The target is a DUF1573 domain-containing protein from a Saprospirales bacterium.

Target sequence: MKFISTILAISILLQISNAQTGLDMMKFEYETYNLGPINKGEKREFSYTFTNVGKEDIQIDLVSGCDCTTLDWTRLPIKPSGTGTIEVIFDSTEKEDSESVDIDIYLKNINPKTGHPMFKIIDYSFELVKE

Starting minibinder sequence: DRERRRERRKIREMAEKIKRLVEAIRWINDEIREGEGREEAEDQRRRLKRRLYRMAVKFVRRARKYGMFDESVIRLLYEILQVLAR

In silico complex, binder last:
Amino acid sequence: MKFISTILAISILLQISNAQTGLDMMKFEYETYNLGPINKGEKREFSYTFTNVGKEDIQIDLVSGCDCTTLDWTRLPIKPSGTGTIEVIFDSTEKEDSESVDIDIYLKNINPKTGHPMFKIIDYSFELVKE
Amino acid sequence: DRERRRERRKIREMAEKIKRLVEAIRWINDEIREGEGREEAEDQRRRLKRRLYRMAVKFVRRARKYGMFDESVIRLLYEILQVLAR
């Protein structure tokens, strides 16, 4: 039985697959956070942390979200193997239901395939507690 | 009239975020046309369109309330409708 050759081929395919997704220079510890129960009117602070797994500096142009989401982020270029953060304050005051909330990260870095700036979408969710 | 100035500044900031969403949707449309990562790109487009719609509704309401419904806002609304219609 030739299992070693099959295991090696599968391993190589997995490495190639990971390399194909390497266009995403931002490797987040978590791209999605579940905040759990939130009482209406409550504010919750949390952060996303990512590593630059690419070969060029990451330069964040803008981090954007809804009115419910106050954002701050690493302003200096993030070198290869360096880390950056996106700090979040979620305000549940205007929320009526449990939902997921998206955060857009616009980079100055250019996608070489399209010639457009790169961007990334991350998100969080919460369960709105009603009385 | 400090509150009015603060709210007008927020409306201008919202317009800037909307412009970025419109641009990002256009970039995704280009990516889909080129066939790259179609499923991921379709998901991103759907998520951005949903956010754009929600922001556009709030933007129009607030711009009207604070007397900022001018030609630049109308032009931005045309851009919003163009990308949402696709």

All structures and outcomes described here are computed, and none has been tested in the laboratory.

Round 1 makes the replacements R9A/L21K in the binder's first helix, and predicted binding is stronger. Position 9 has no lasting contact with the target as either arginine or alanine. L21 only grazes the target's D104 and Y106, whereas K21 forms a salt bridge with D104. Elsewhere, binder R47 comes to rest against target I121, and the salt bridges from binder R20 to target D61 and from binder K58 to target D67 disappear. A lysine suits a neighbouring carboxylate better than a leucine does, which is a plausible source of the gain, although the two replacements are not tested separately. The variant becomes the working design.

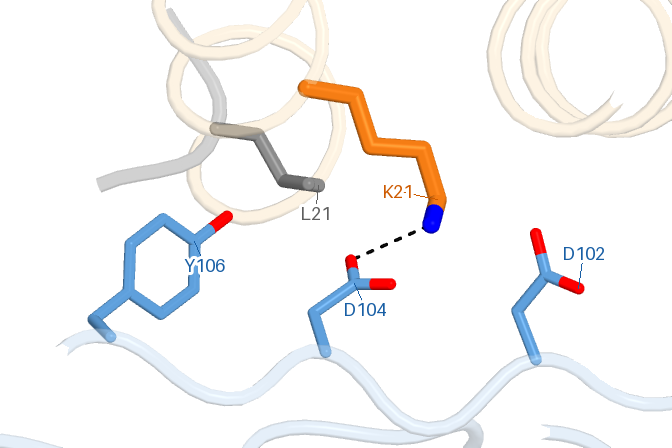
L21K beside target D102, D104 and Y106, with the old side chain in gray, the new one in orange and the target's residues in blue. Here and below, any dashes link polar atoms that lie close in one sampled model; some don't hold up in repeat predictions, and the text doesn't count them.

Round 2 introduces E36K/E40Q in the second helix, and computed binding goes down. Binder E36 hydrogen-bonds to target N111 and lies against target K113. K36 loses the hydrogen bond and puts a positive charge beside that lysine. Binder E40 has mixed surroundings, forming a salt bridge with target K120 while sitting near the target's acidic D24 and E31. Q40 gives up both the attraction and the repulsion. New contacts from binder W27 to target F119 and from binder R51 to target E99 apparently do not cover the cost, and neither replacement is kept.

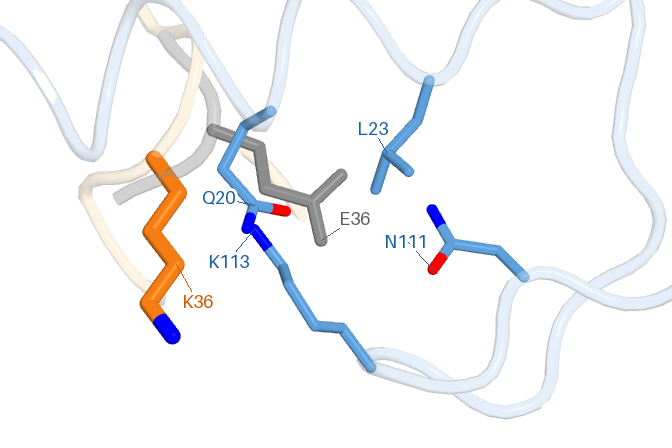
E36K with target Q20, L23, N111 and K113.

In round 3, R20F in the first helix comes out behind in the prediction. Binder R20 lies against target L62 and Y106, and the phenylalanine keeps these partners while also reaching D61. An aromatic ring would seem well matched to a leucine and a tyrosine, but contacts change further away too: binder W27 trades target Y106 for F119, and binder R47 leaves target I121. The local contacts do not explain the decline. The working design stays as it is.

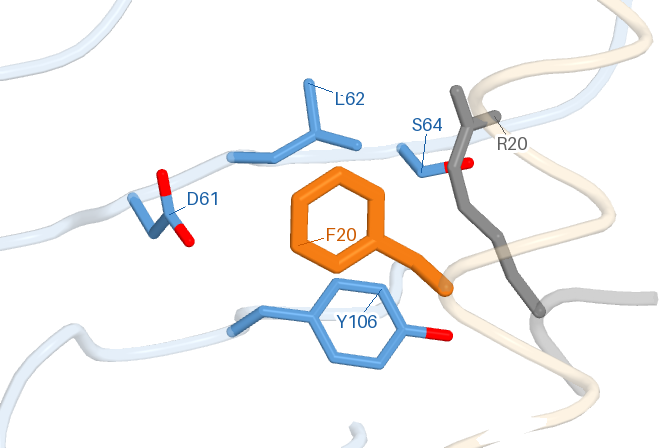
R20F with target D61, L62, S64 and Y106.

Round 4 tries K17Q/R20F, and predicted affinity is much higher. Binder K17, a helical turn from position 20, hydrogen-bonds to the backbone of target G65 and pairs with D67 in the same loop. Q17 instead lies along the adjoining target strand, touching L62 and S64 and hydrogen-bonding to S64. F20 again covers target D61, L62 and Y106. Binder K21 gains a hydrogen bond to S64, and binder W27 and Q44 settle against target F119, while W27 leaves target Y106 and binder D30 leaves target H116.

This variant differs from that of round 3 only by K17Q, so the glutamine makes the difference when F20 is present. It may let the helix sit against the strand in a way that suits the ring. Both replacements are carried forward, showing that a replacement that loses alone can belong to a winning pair.

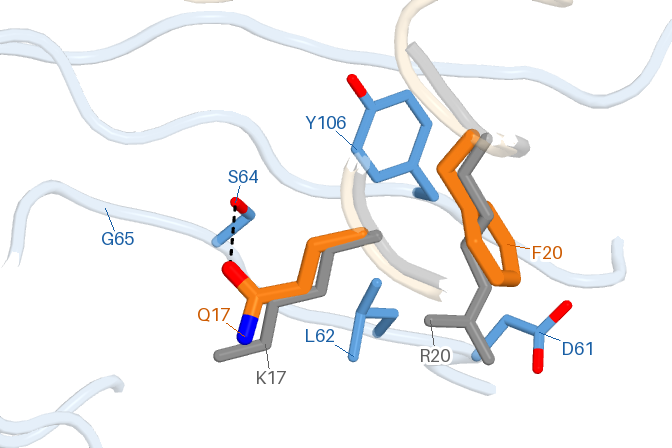
K17Q/R20F with target D61, L62, S64, G65 and Y106, the old binder superimposed on the new pose.

With Q17F/R51K in round 5, the modelled interface deteriorates sharply. F17 lies over target S64, G65 and C66, but its side chain cannot make the glutamine's hydrogen bond to S64. Binder K21 loses its bond to that serine as well, binder F20 withdraws from target D61, and binder Q44 leaves target I121. In the second helix, R51 touches target G65 and D102, whereas K51 touches D102 and I121 and forms salt bridges with D102 and D123. The loss of hydrogen bonding around S64 is a reasonable suspect, but the lysine may share the blame. The pair is discarded.

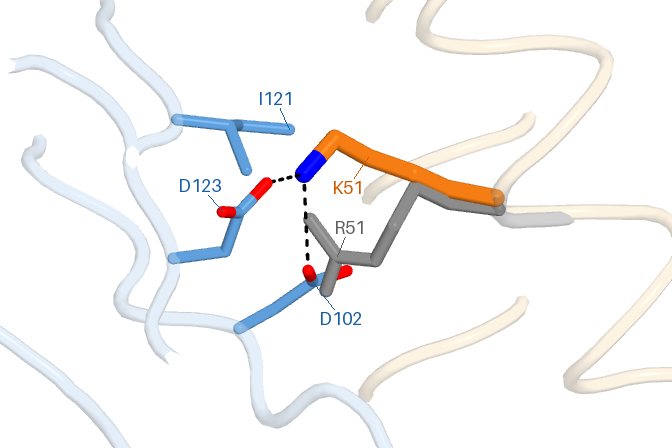
R51K with target D102, I121 and D123, the old binder superimposed on the new pose.

Round 6 makes the single replacement F20M, and predicted binding is much weaker. The methionine still meets target L62 and Y106 but no longer reaches D61. This is a small change in contacts for so large an effect. Perhaps a flat, rigid ring covers this patch better than a flexible chain does, even though both are hydrophobic. F20 is retained.

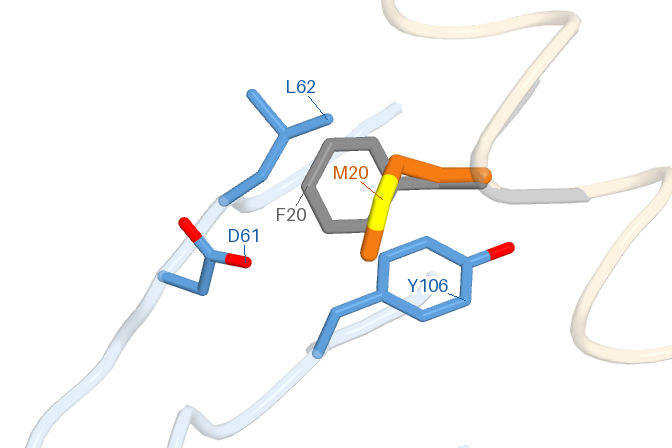
F20M with target D61, L62 and Y106.

Round 7 places I32Q in the loop after the binder's first helix, and computed binding goes up. Neither isoleucine nor glutamine keeps in contact with the target, but the neighbouring binder residue E31 gains a hydrogen bond to target H116. The benefit is therefore probably indirect, with a polar loop residue allowing the end of the helix to sit more favorably. Q32 joins the working design.

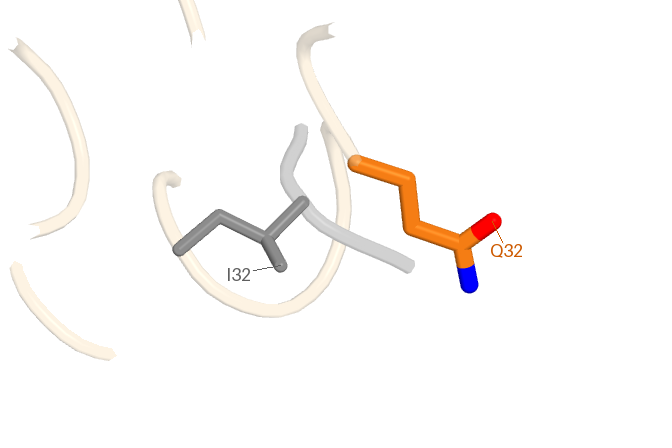
I32Q, with no target residue near enough to be drawn.

Round 8 combines F20M/R51Y, and predicted affinity is about the same. As before, M20 keeps target L62 and Y106 and loses D61. In the working design, R51 touches target G65 and D102, hydrogen-bonds to the D102 backbone and forms a salt bridge with D104. Y51 instead lies against target V101 and D102 and hydrogen-bonds to the backbone of S100 and D102. Since F20M alone is very costly in round 6, the tyrosine may be compensating, although that comparison predates I32Q. A neutral result can conceal opposing effects. The working design is unchanged.

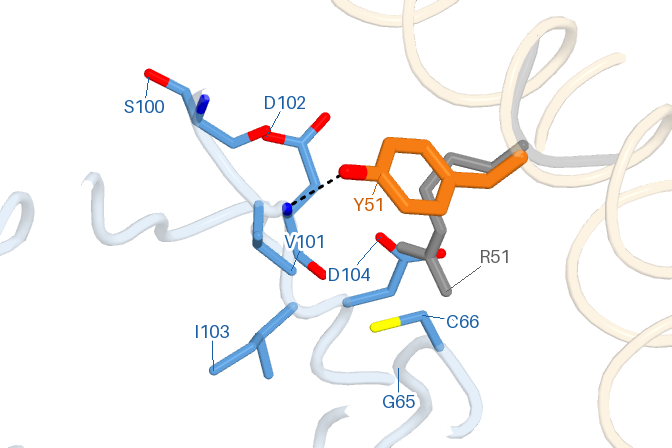
R51Y with target G65, C66 and the stretch from S100 to D104.

In round 9 the replacement is W27F, and the modelled interface deteriorates. Binder W27, late in the first helix, spans target H116, P117 and F119. The smaller phenylalanine keeps the loop residues H116 and P117 but misses F119 on the strand. The tryptophan's fused rings appear well shaped to bridge loop and strand, and W27 stays.

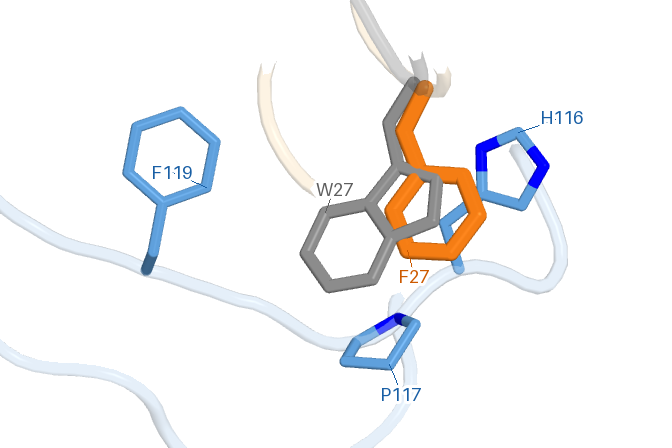
W27F with target H116, P117 and F119.

Round 10 tests W27R/Q44I, which comes out far behind in the prediction. R27 also touches target H116 and P117 without reaching F119. In the second helix, I44 has the same target partners as Q44, namely F119 and I121. Binder A24 loses its contact with F119, and binder E31 loses its hydrogen bond to H116. Poorer coverage of F119 would agree with round 9, though a cost from the branched isoleucine cannot be excluded. Neither replacement is adopted.

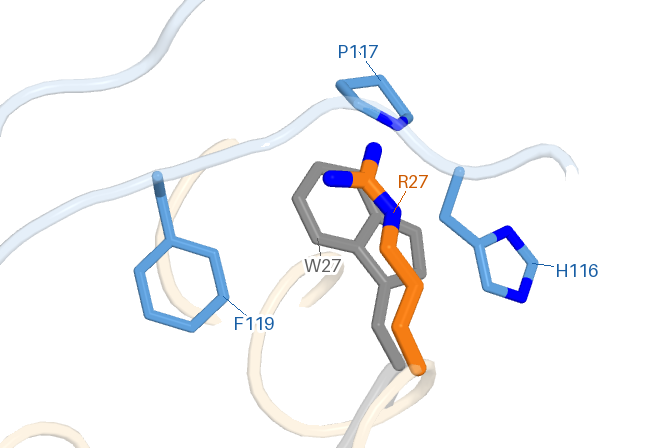
W27R with target H116, P117 and F119.

Round 11 brings in R51S, and predicted binding is stronger. The arginine's contacts with target G65 and D102 and its salt bridge with D104 all vanish, leaving a serine that only brushes D104. The contacts alone do not account for the gain. One possibility is that holding a long, charged side chain here costs more than its interactions return, especially as binder K21 already offers D104 a partner. That would also fit the apparent compensation by tyrosine in round 8. S51 enters the working design.

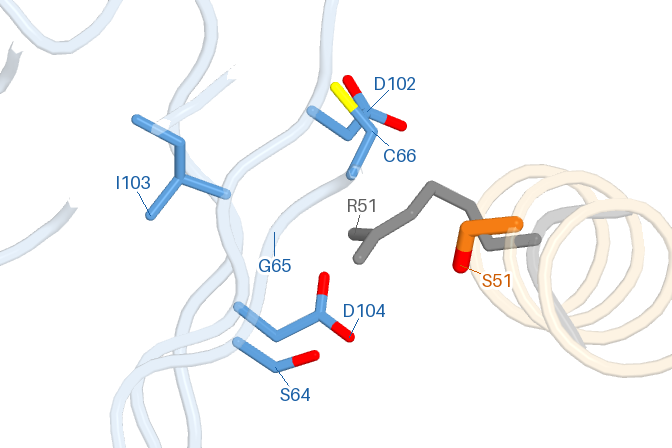
R51S with target S64 to C66 and D102 to D104.

Round 12 makes L48D in the second helix, and computed binding goes down steeply. Binder L48 rests against the hydrophobic side chains of target F119 and I121. With aspartate, the prediction finds no reliable placement for the binder, so no new contacts can be described. Burying a carboxylate against nonpolar residues, close to an already acidic stretch of the target, is likely to be very unfavorable. The leucine remains.

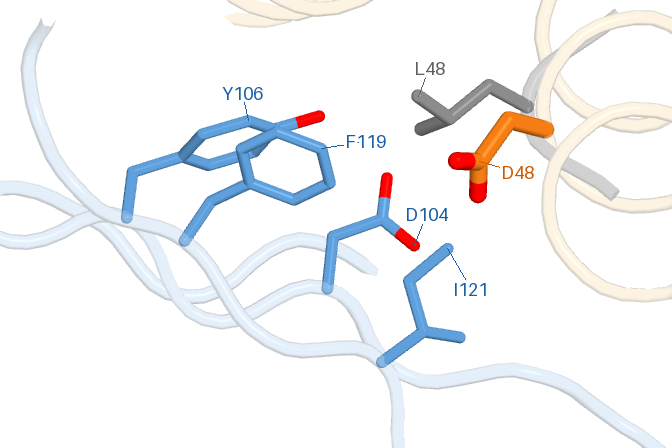
L48D with target D104, Y106, F119 and I121, the variant superimposed on the earlier design's pose.

With R8I in round 13, predicted affinity is essentially unchanged. Position 8 lies early in the first helix, and neither side chain engages the target consistently, so the loss of charge presumably matters little to the interface. The working design keeps R8.

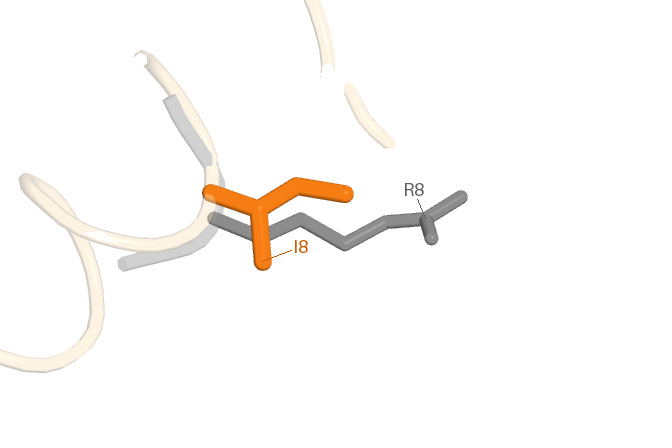
R8I, with no target residue close enough to show.

Round 14 tries E36N, and the variant comes out about level in the prediction. Although binder E36 touches the target in earlier designs, it has no persistent contact in the present one, and neither does the asparagine. A position's role can change as the design around it changes. The replacement is not carried forward.

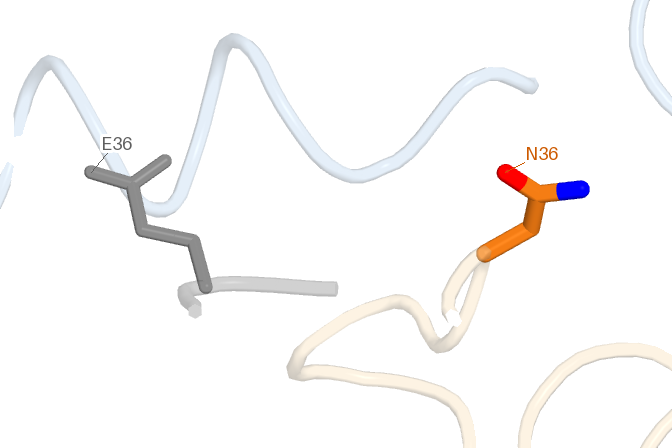
E36N, with the old binder superimposed on the new pose and no target residue near enough to be drawn.

Round 15 pairs E23S/W27F in the first helix, and predicted binding is far weaker. Position 23 holds no stable contact before or after. This time F27 keeps target H116 and F119 but loses P117, and binder E31 comes away from target H116. As in round 9, phenylalanine covers only part of the tryptophan's footprint. The larger loss could reflect E23S or the intervening R51S, and these results cannot distinguish the two. Both E23 and W27 stay.

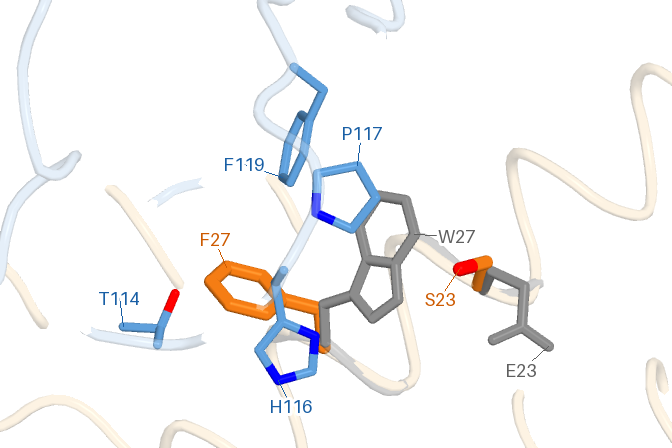
E23S/W27F with target T114, H116, P117 and F119.

In round 16, R33Q in the binder's loop leaves computed binding about where it was. Neither residue maintains a contact with the target, which is consistent with the neutral result. The working design keeps R33.

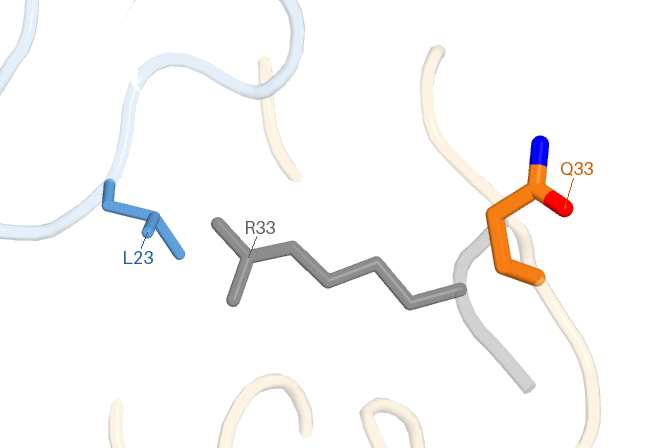
R33Q with target L23.

Round 17 introduces Q17L/W27Y, and predicted affinity is much lower. L17 only skims target L62 and S64 and lacks the glutamine's hydrogen bond. Y27 touches target N111 and the run from H116 to F119, and hydrogen-bonds to N111. The binder as a whole shifts, however. Its K21 loses the hydrogen bond to target S64, and its E31 leaves target T114 and H116. Binder E23 meets target H116 and binder R33 pairs with target D24, while binder E40 approaches the like charge of the target's own E31.

The tyrosine's broad contacts thus accompany a poorer modelled interface. Neither replacement can be singled out, though, as in round 5, a nonpolar residue at position 17 coincides with lost hydrogen bonds to S64. The variant is set aside.

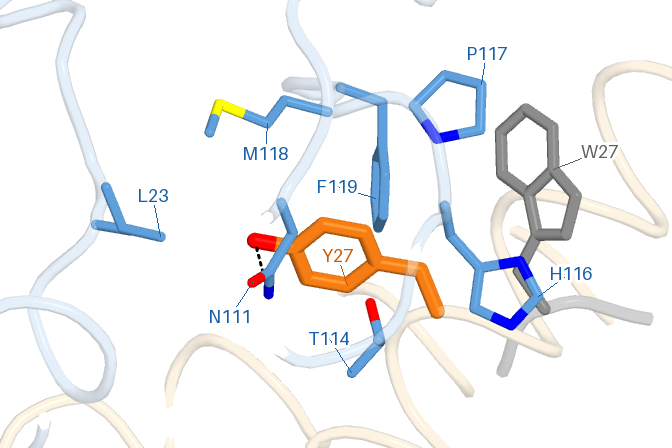
W27Y with target L23, N111, T114 and H116 to F119.

The best design overall is the working design from round 11. It carries R9A/K17Q/R20F/L21K/I32Q/R51S, its interface is predicted with confidence, and its predicted binding is much stronger than that of the starting design.

Final sequence: DRERRRERAKIREMAEQIKFKVEAIRWINDEQREGEGREEAEDQRRRLKRSLYRMAVKFVRRARKYGMFDESVIRLLYEILQVLAR

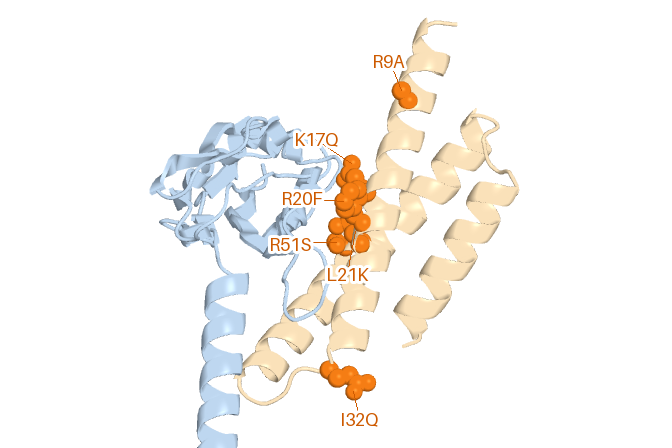
The whole final complex, with the target in pale blue, the binder in pale orange and the side chains that differ from the start as orange spheres.

Against this target, the predictions favor a binder that covers two largely nonpolar patches. At the target's F119 and I121, they favor a hydrophobic residue at binder position 48, with A24, I28 and Q44 alongside and a tryptophan at 27 extending the cover to target H116 and P117. At the target's L62 and Y106, they favor phenylalanine at binder position 20, provided it is accompanied by glutamine at 17.

Polar contacts border these patches. Binder Q17 and K21 hydrogen-bond to target S64, and binder D30 and E31 to target H116. The target's acidic residues meet basic ones on the binder: D104 pairs with K21, D102 and D123 with R47, E99 with R54, and D67 with K58 and R62, although most of these pairings are not tested directly. More charge pairing is not always favored, since serine outperforms arginine at binder position 51. Away from direct contact, glutamine is preferred to isoleucine at 32, while the single replacements at 8, 33 and 36 make little difference.

The predictions argue against an acid at binder position 48, against replacing W27 with a smaller ring, and against F20M on its own. On the less certain evidence of paired replacements, they also disfavor a nonpolar residue at 17, an arginine at 27 and a positive charge next to the target's K113.